Biochemist: What are the two sequences?

Structural biologist: The target is a Phage-Barnase-EndoU-ColicinE5/D-RelE like nuclease 3 domain-containing protein from Clostridiaceae, possibly just one domain of it: MKGYIRVGKIHSKVARLAGFNANGDVFASPGVYKHIRKRHFKQLGQNAIDNMTAIMKSILSSPDFIGHDPEKGATSIELVKKAGPFILLALEVDTENNYIYVASLYPLTEGKICSRLHSGRLIPLTSISEFKHLEKKIL

The starting binder is a 67-residue minibinder: MGKYIKNASPKQVEYIQRLIRNEFRKGGEKGAEELRKIAHELLSPLQALIFEEVYQIVVAEEKKLLQ

The predicted pose of the binder on its target:
């Protein structure tokens, strides 16, 4: 696809654990870069905006939390990684073409992380020793 | 045995129950076992323990429904 960037992959194991109804390559359109810059520049800052593709790739390769938007259900998967702030990568699937695309990229506060862990919207993965205090709050 | 499930939020337990039931109904006990292995591979240790307790309950109930 012209101008689209492959930013990573959702493996079938991750998809099954998140209840996501697709797996495979993830693409970022030119339009989503403009959208993220317009909507989230103040929250992300210049460095993140200049490095969006690298950040998307980093989150996809080694996320700290996974989940989905409950309003979208199985067509949504959310990946979060702490890289300074907690940054959420929102992905969606075009169910007709089994095509996974980046919907958004934005930071979450620690309070938002805690509330989403409590509600079950986010689930912590294996490499979270530095986040044990957040995990304790859901107990 | 039920130690970790009682400390998890009800929404977390409900979500895990749905995942396990869906996999069991798609691929039987083998489908649920595949999800169980994925959970132990990818989830944090605490979350994997919660999953395991829910898994044992849900699979036992699904097996009874097949009799």
């Amino acid at each position: 696809m012209k101008g689209y960037i492959r930013v990573g992959k959702i493996h079938s194991k991750v998809a099954r654990l998140a209840g996501f109804n697709a797996n495979g390559d993830v693409f970022a359109s030119p339009g989503v870069y403009k959208h993220i810059r317009k909507r989230h520049f103040k929250q992300l800052g210049q460095n993140a905006i200049d490095n969006m593709t690298a950040i998307m790739k980093s989150i996809l390769s080694s996320p700290d939390f996974i989940g989905h938007d409950p309003e979208k259900g199985a067509t949504s998967i959310e990946l979060v990684k702490k890289a300074g702030p907690f940054i959420l990568l929102a992905l969606e699937v075009d169910t007709e073409n089994n095509y996974i695309y980046v919907a958004s990229l934005y930071p979450l506060t620690e309070g938002k992380i805690c509330s989403r862990l409590h509600s079950g919207r986010l689930i912590p993965l294996t490499s979270i020793s530095e986040f044990k205090h957040l995990e304790k709050k859901i107990l | 045995m039920g130690k970790y499930i009682k400390n998890a939020s009800p929404k977390q337990v409900e979500y895990i129950q749905r995942l396990i039931r869906n996999e069991f109904r798609k691929g039987g006990e083998k489908g649920a076992e595949e999800l169980r292995k994925i959970a132990h591979e990818l989830l944090s240790p605490l979350q994997a323990l919660i999953f395991e307790e829910v898994y044992q309950i849900v699979v036992a109930e699904e097996k009874k429904l097949l009799q």

Biochemist: Where is the site?

Structural biologist: It includes the target's helical Lys13, Val14, Arg16 and Leu17, and a stretch from Leu117 to Thr126 that runs through helix, loop and strand. His68, Ile138 and Leu139 of the target also border it. All structures and binding outcomes here are computed predictions, not laboratory measurements.

Biochemist: Each mutant carries one swap in the binder and is compared with the working design, the best so far. What does Gln47Ile, in helix 3, do?

Structural biologist: It ranks lower than the starting design. Gln47 lies against the target's Ile123 and Pro124, whereas with isoleucine the complex cannot be modelled reliably. A side chain that branches so near the backbone may fit that surface poorly.

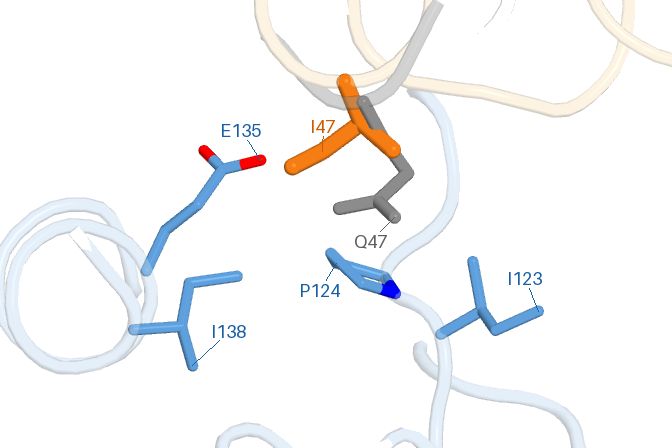
Gln47Ile overlaid on the earlier pose near target Ile123 and Pro124, with the old side chain gray, the new one orange and target residues blue. Each close-up shows one of several predicted models, with close polar atoms joined by dashes; the description keeps to bonds found in a majority of the models.

Biochemist: And Gln12His, in helix 1?

Structural biologist: Predicted binding is about the same, so glutamine stays. Gln12 only grazes target residues Leu117 to Gly120, while histidine rests against Gly120. The binder's Gly31 and Leu35 also pick up contacts with target Arg16, without any clear benefit.

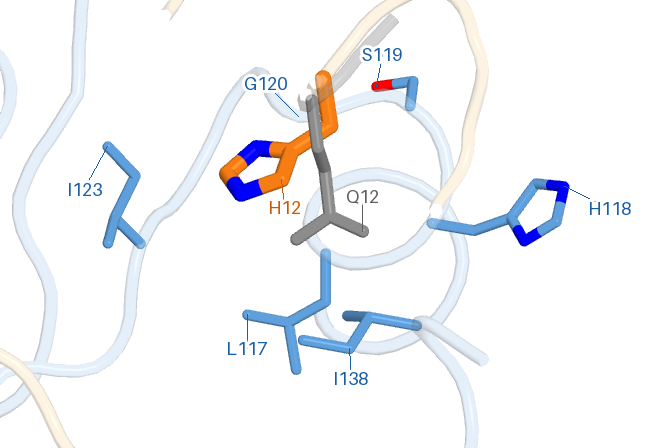
Gln12His beside target Leu117, His118, Ser119 and Gly120.

Biochemist: What about Tyr15Arg, in the same helix?

Structural biologist: That mutant is predicted to bind more tightly and becomes the working design. Tyrosine hydrogen-bonds to the backbone of target Leu17 and Ala18 and leans on His68 and Ile123. Arginine gives up the Leu17 bond, keeps the Ala18 and Ile123 contacts, and hydrogen-bonds to His68 and the backbone of Gly120 and Arg121. Its long side chain ends in a spread of hydrogen-bond donors, which probably suits these backbone carbonyls. The backbone of binder Gly31 also gains a bond to target Arg16.

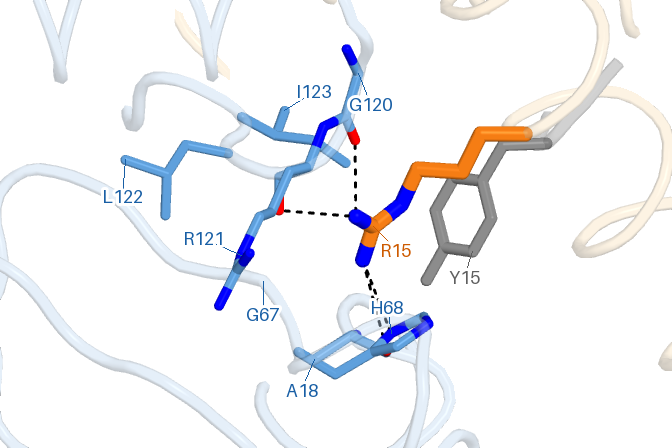
Tyr15Arg among target Ala18, His68, Gly120, Arg121 and Ile123.

Biochemist: How does Glu34Gln, in helix 2, fare?

Structural biologist: It is computed to be strongly unfavorable. Glu34 forms a salt bridge with target Arg16, and the glutamine mutant has no dependable placement on the target. The two side chains are nearly the same shape, which points to the negative charge as the important feature.

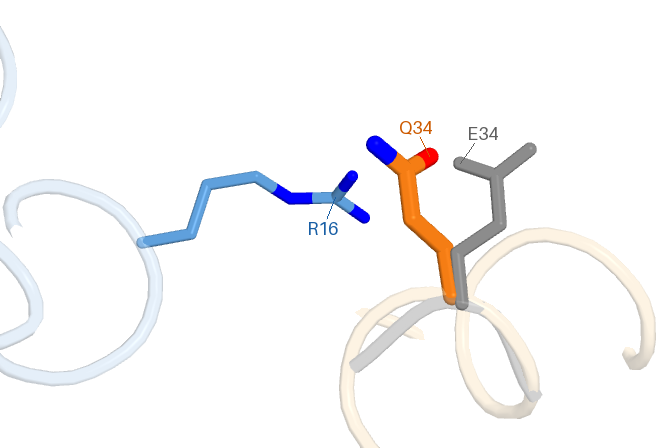
Glu34Gln overlaid on the earlier pose beside target Arg16.

Biochemist: And Glu41Asp, further along that helix?

Structural biologist: Weaker binding is predicted. Glu41 lies along target Lys13 and makes a salt bridge with it, but aspartate only brushes Lys13 and Thr126. It keeps the charge yet, one carbon shorter, apparently lacks the reach. A new contact between binder Arg15 and target Gly120 does not compensate.

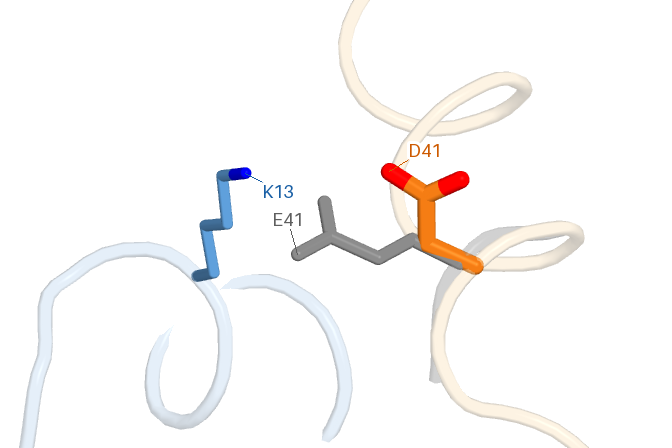
Glu41Asp beside target Lys13.

Biochemist: What happens with Ile38Leu, also in helix 2?

Structural biologist: The mutant ranks lower. Both isomers sit against target Lys13 and Arg16, but with leucine the binder's Glu41 loses its close packing against Lys13. The different branching may disturb how that lysine is held, though the contacts offer only this small clue.

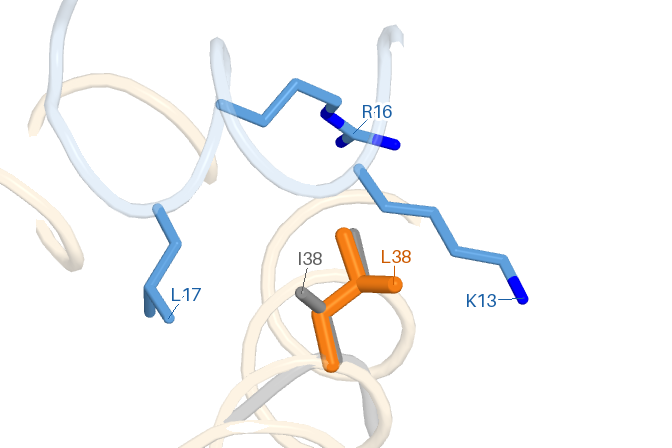
Ile38Leu near target Lys13, Arg16 and Leu17.

Biochemist: What does Gln12Asp do?

Structural biologist: It is predicted to bind much more weakly. In the working design Gln12 touches target Ile138, and with aspartate no trustworthy binding arrangement emerges. Since histidine is tolerated, the trouble may be a short, negatively charged group near that hydrophobic residue and the neighboring backbone carbonyls.

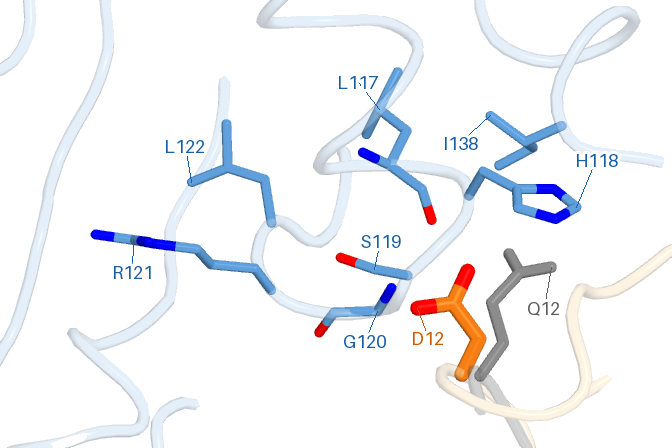
Gln12Asp overlaid on the earlier pose near target Leu117, His118, Gly120 and Ile138.

Biochemist: How about Ala39Asn, in helix 2?

Structural biologist: That one ranks far lower. Ala39 makes only glancing contact with target Leu17, and the mutant's position on the target is uncertain. So light a contact hardly explains the drop. Asparagine may be too large and polar beside the leucine, or it may unsettle the helix.

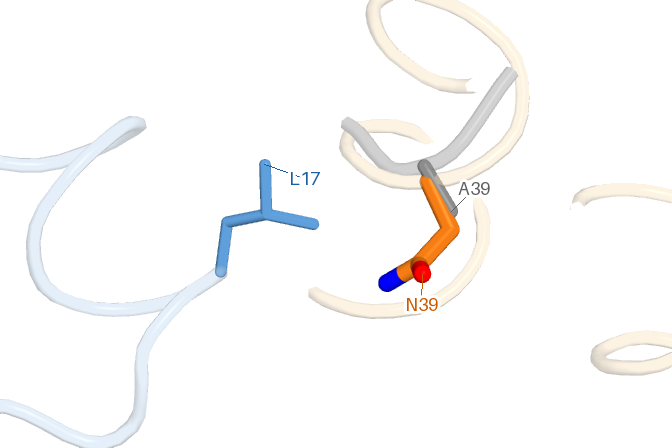
Ala39Asn beside target Leu17.

Biochemist: And Gly31Met, earlier in that helix?

Structural biologist: The swap is computed to be very unfavorable. The backbone of Gly31 hydrogen-bonds to target Arg16, while methionine leaves the prediction without a reliable complex. Having no side chain plausibly lets the helix come close to the arginine, and a bulky one would obstruct that approach.

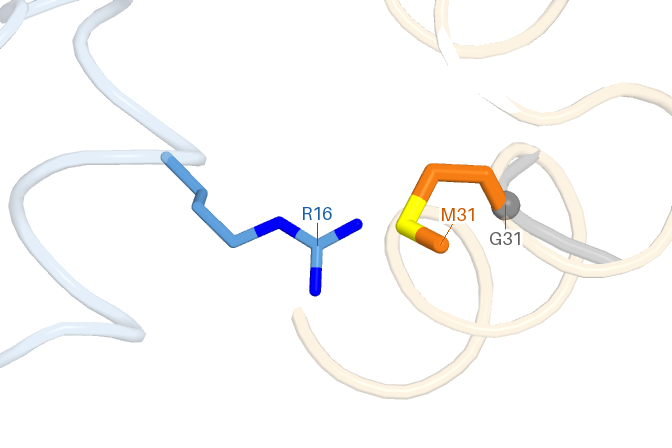
Gly31Met overlaid on the earlier pose beside target Arg16.

Biochemist: What comes of Leu46Phe, in helix 3?

Structural biologist: Predicted binding is far weaker. Leu46 nestles against target Glu135 and Leu139, but the phenylalanine mutant cannot be placed with confidence. Both residues are hydrophobic, so the size and rigidity of the ring are the likelier problem.

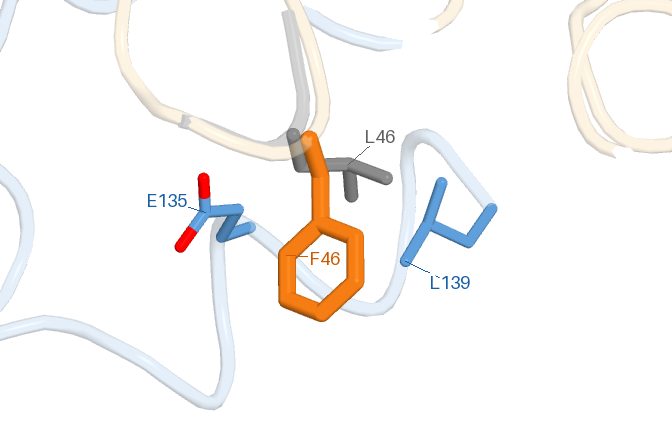
Leu46Phe near target Glu135 and Leu139.

Biochemist: What about Leu42Gln, in helix 2?

Structural biologist: It ranks far below the working design. Leu42 presses against target Lys13 and Leu17, and its backbone hydrogen-bonds to that of Thr126. With glutamine, the modelled binding mode is unreliable. The backbone could in principle still make that bond, so I suspect the cost lies in putting a polar amide on a hydrophobic patch.

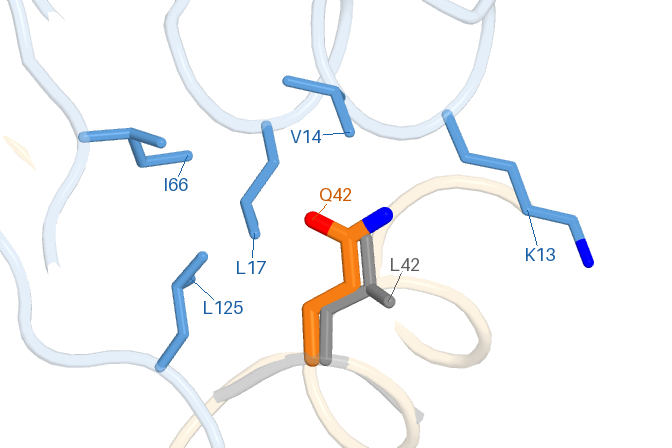
Leu42Gln overlaid on the earlier pose near target Lys13, Val14, Leu17 and Leu125.

Biochemist: And Glu41Arg?

Structural biologist: This mutant is predicted to bind far more weakly. It yields no convincing complex, and the swap puts a positive charge where glutamate pairs with target Lys13. Repulsion would explain why it does worse than aspartate, which merely loses the salt bridge.

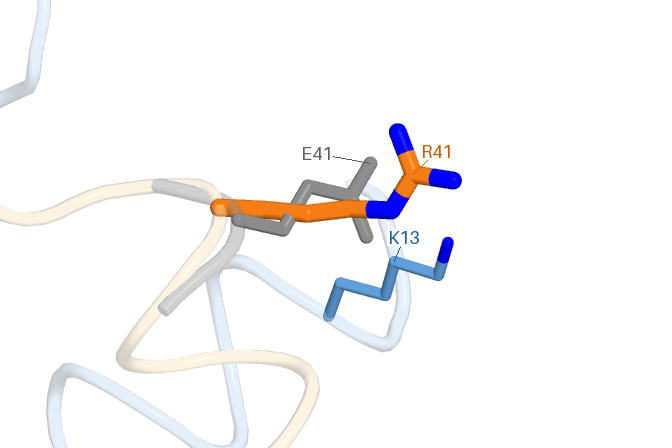
Glu41Arg overlaid on the earlier pose beside target Lys13.

Biochemist: How does Leu43Val fare, in the loop between helices 2 and 3?

Structural biologist: It is computed to be favorable and is carried into the working design alongside Arg15. Valine touches target Leu17 and Ile123, just as leucine does. Meanwhile, binder Leu46 loses contact with target Glu135, and binder Gln47 with target Ile123. These contacts don't explain the gain, though a smaller side chain might let the loop sit more comfortably.

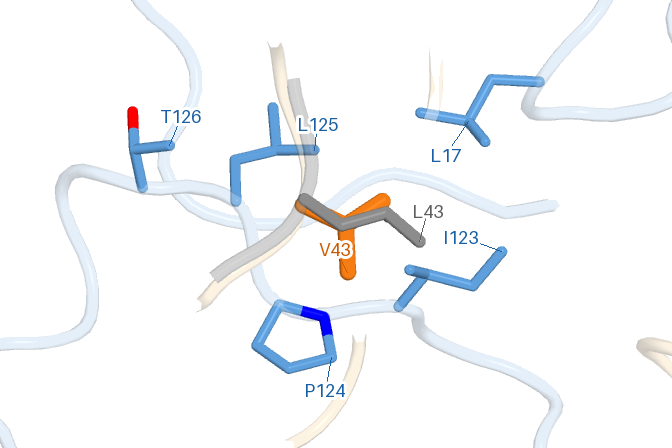
Leu43Val near target Leu17, Ile123 and Pro124.

Biochemist: What does Gln47Tyr do?

Structural biologist: It is predicted to bind much more tightly, so Tyr47 joins Arg15 and Val43 in the working design. Glutamine at this stage rests only against target Pro124, whereas tyrosine covers Ile123 too. A flat ring probably suits this surface, and the isoleucine result, albeit in the starting design, suggests hydrophobicity alone is not enough. Elsewhere, binder Gln12, Arg15 and Ile50 gain contacts with target Leu117, Gly120 and Leu139 respectively, while binder Ser9 loses its packing against target His118.

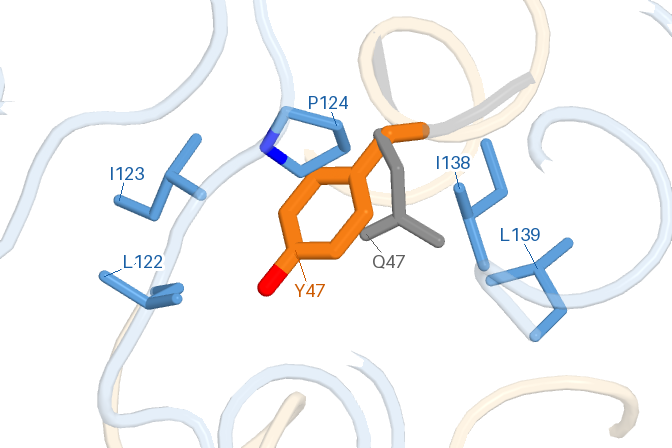
Gln47Tyr near target Ile123, Pro124, Ile138 and Leu139.

Biochemist: What does Glu41Asp do in this background?

Structural biologist: The ranking is essentially unchanged, and glutamate stays. Aspartate again loses the salt bridge and merely skims target Lys13 and Thr126. Binder Ser9 regains its packing against target His118, while binder Leu35 loses contact with target Arg16. Perhaps the bridge matters less with Val43 and Tyr47 in place, so the cost of a swap can depend on the rest of the interface.

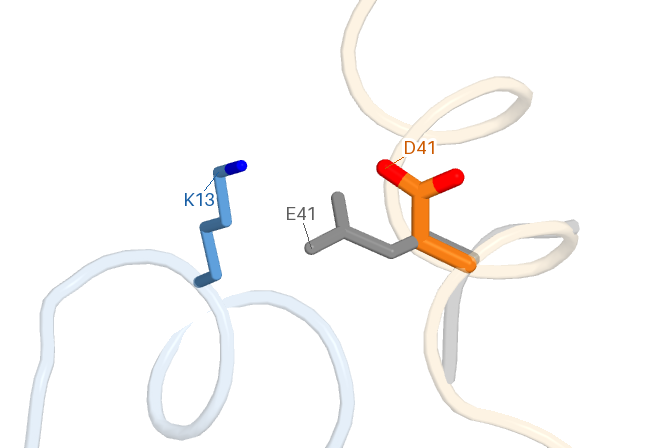
Glu41Asp beside target Lys13.

Biochemist: And Lys11Glu, in helix 1?

Structural biologist: It is computed to be about neutral and is not kept. Lysine and glutamate both lie against target Ser119, and neither makes a salt bridge with the target. That fits a contact that is largely indifferent to charge.

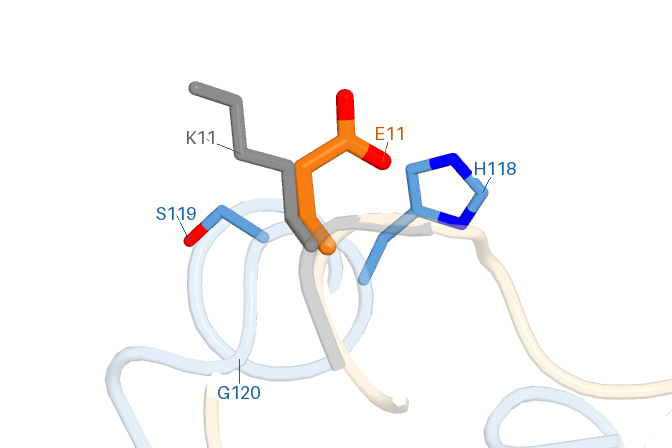
Lys11Glu near target His118, Ser119 and Gly120.

Biochemist: What about Glu23Tyr, in the same helix?

Structural biologist: The prediction is for weaker binding. Glu23 forms a salt bridge with target Arg16, while tyrosine lies against that arginine and hydrogen-bonds to its backbone. Binder Gly31 loses its bond to Arg16, and binder Leu35 loses contact with both Arg16 and target Leu17. The ring's new contacts seem a poor trade for the charge pair and those neighboring interactions.

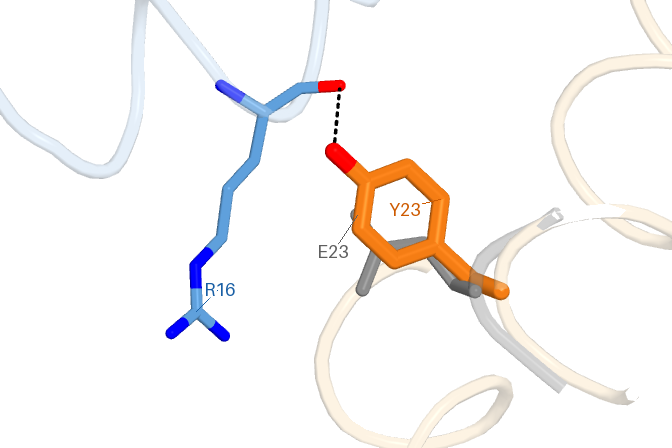
Glu23Tyr beside target Arg16.

Biochemist: How does Leu19Ile, also in helix 1, fare?

Structural biologist: It ranks about level, so leucine remains. Leu19 sits against target Leu17, whereas isoleucine only just reaches Arg16, Leu17 and Ile123. Binder Glu23 gains packing against target Arg16 as binder Leu35 loses it. A snug fit here appears dispensable, at least between these two hydrophobic residues.

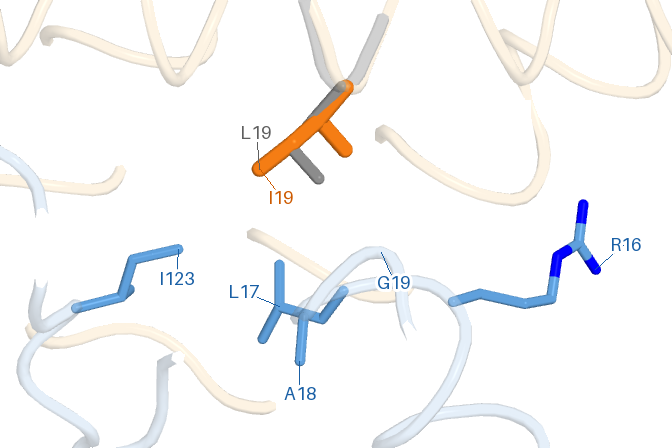
Leu19Ile near target Arg16, Leu17 and Ile123.

Biochemist: Which design is best overall?

Structural biologist: The one with Tyr15Arg, Leu43Val and Gln47Tyr. It ranks far higher than the start, and its interface is predicted with confidence. Its sequence is: MGKYIKNASPKQVERIQRLIRNEFRKGGEKGAEELRKIAHELVSPLYALIFEEVYQIVVAEEKKLLQ

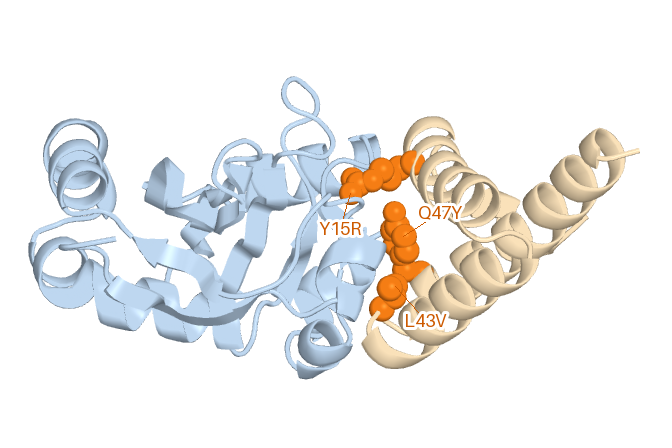
The whole final complex, with the target pale blue, the binder pale orange and the side chains that differ from the start as orange spheres.

Biochemist: So what does this target want from a binder?

Structural biologist: The predictions favor hydrophobic side chains of the right shape over the target's Leu17, Ile123 and Pro124: leucine at binder position 42, valine at 43 and a tyrosine ring at 47. Beside these, the backbones of binder Leu42 and Ser44 hydrogen-bond to those of target Thr126 and Pro124. Arginine is favored at binder position 15, where it reaches the backbone of target Ala18, Gly120 and Arg121.

The target's positive charges call for acidic partners: binder Glu23 and Glu34 for Arg16, and binder Glu41 for Lys13, although aspartate is tolerated at 41 once Val43 and Tyr47 are present. Binder position 38, against both of those target residues, prefers isoleucine to leucine.

On the binder, the predictions argue against removing the charge at 23 or 34, reversing it at 41, or introducing aspartate at 12. They also disfavor extra bulk at Gly31, Ala39 and Leu46, a polar side chain at 42, and isoleucine at 47. Positions 11 and 19 look more forgiving, at least for the swaps tried.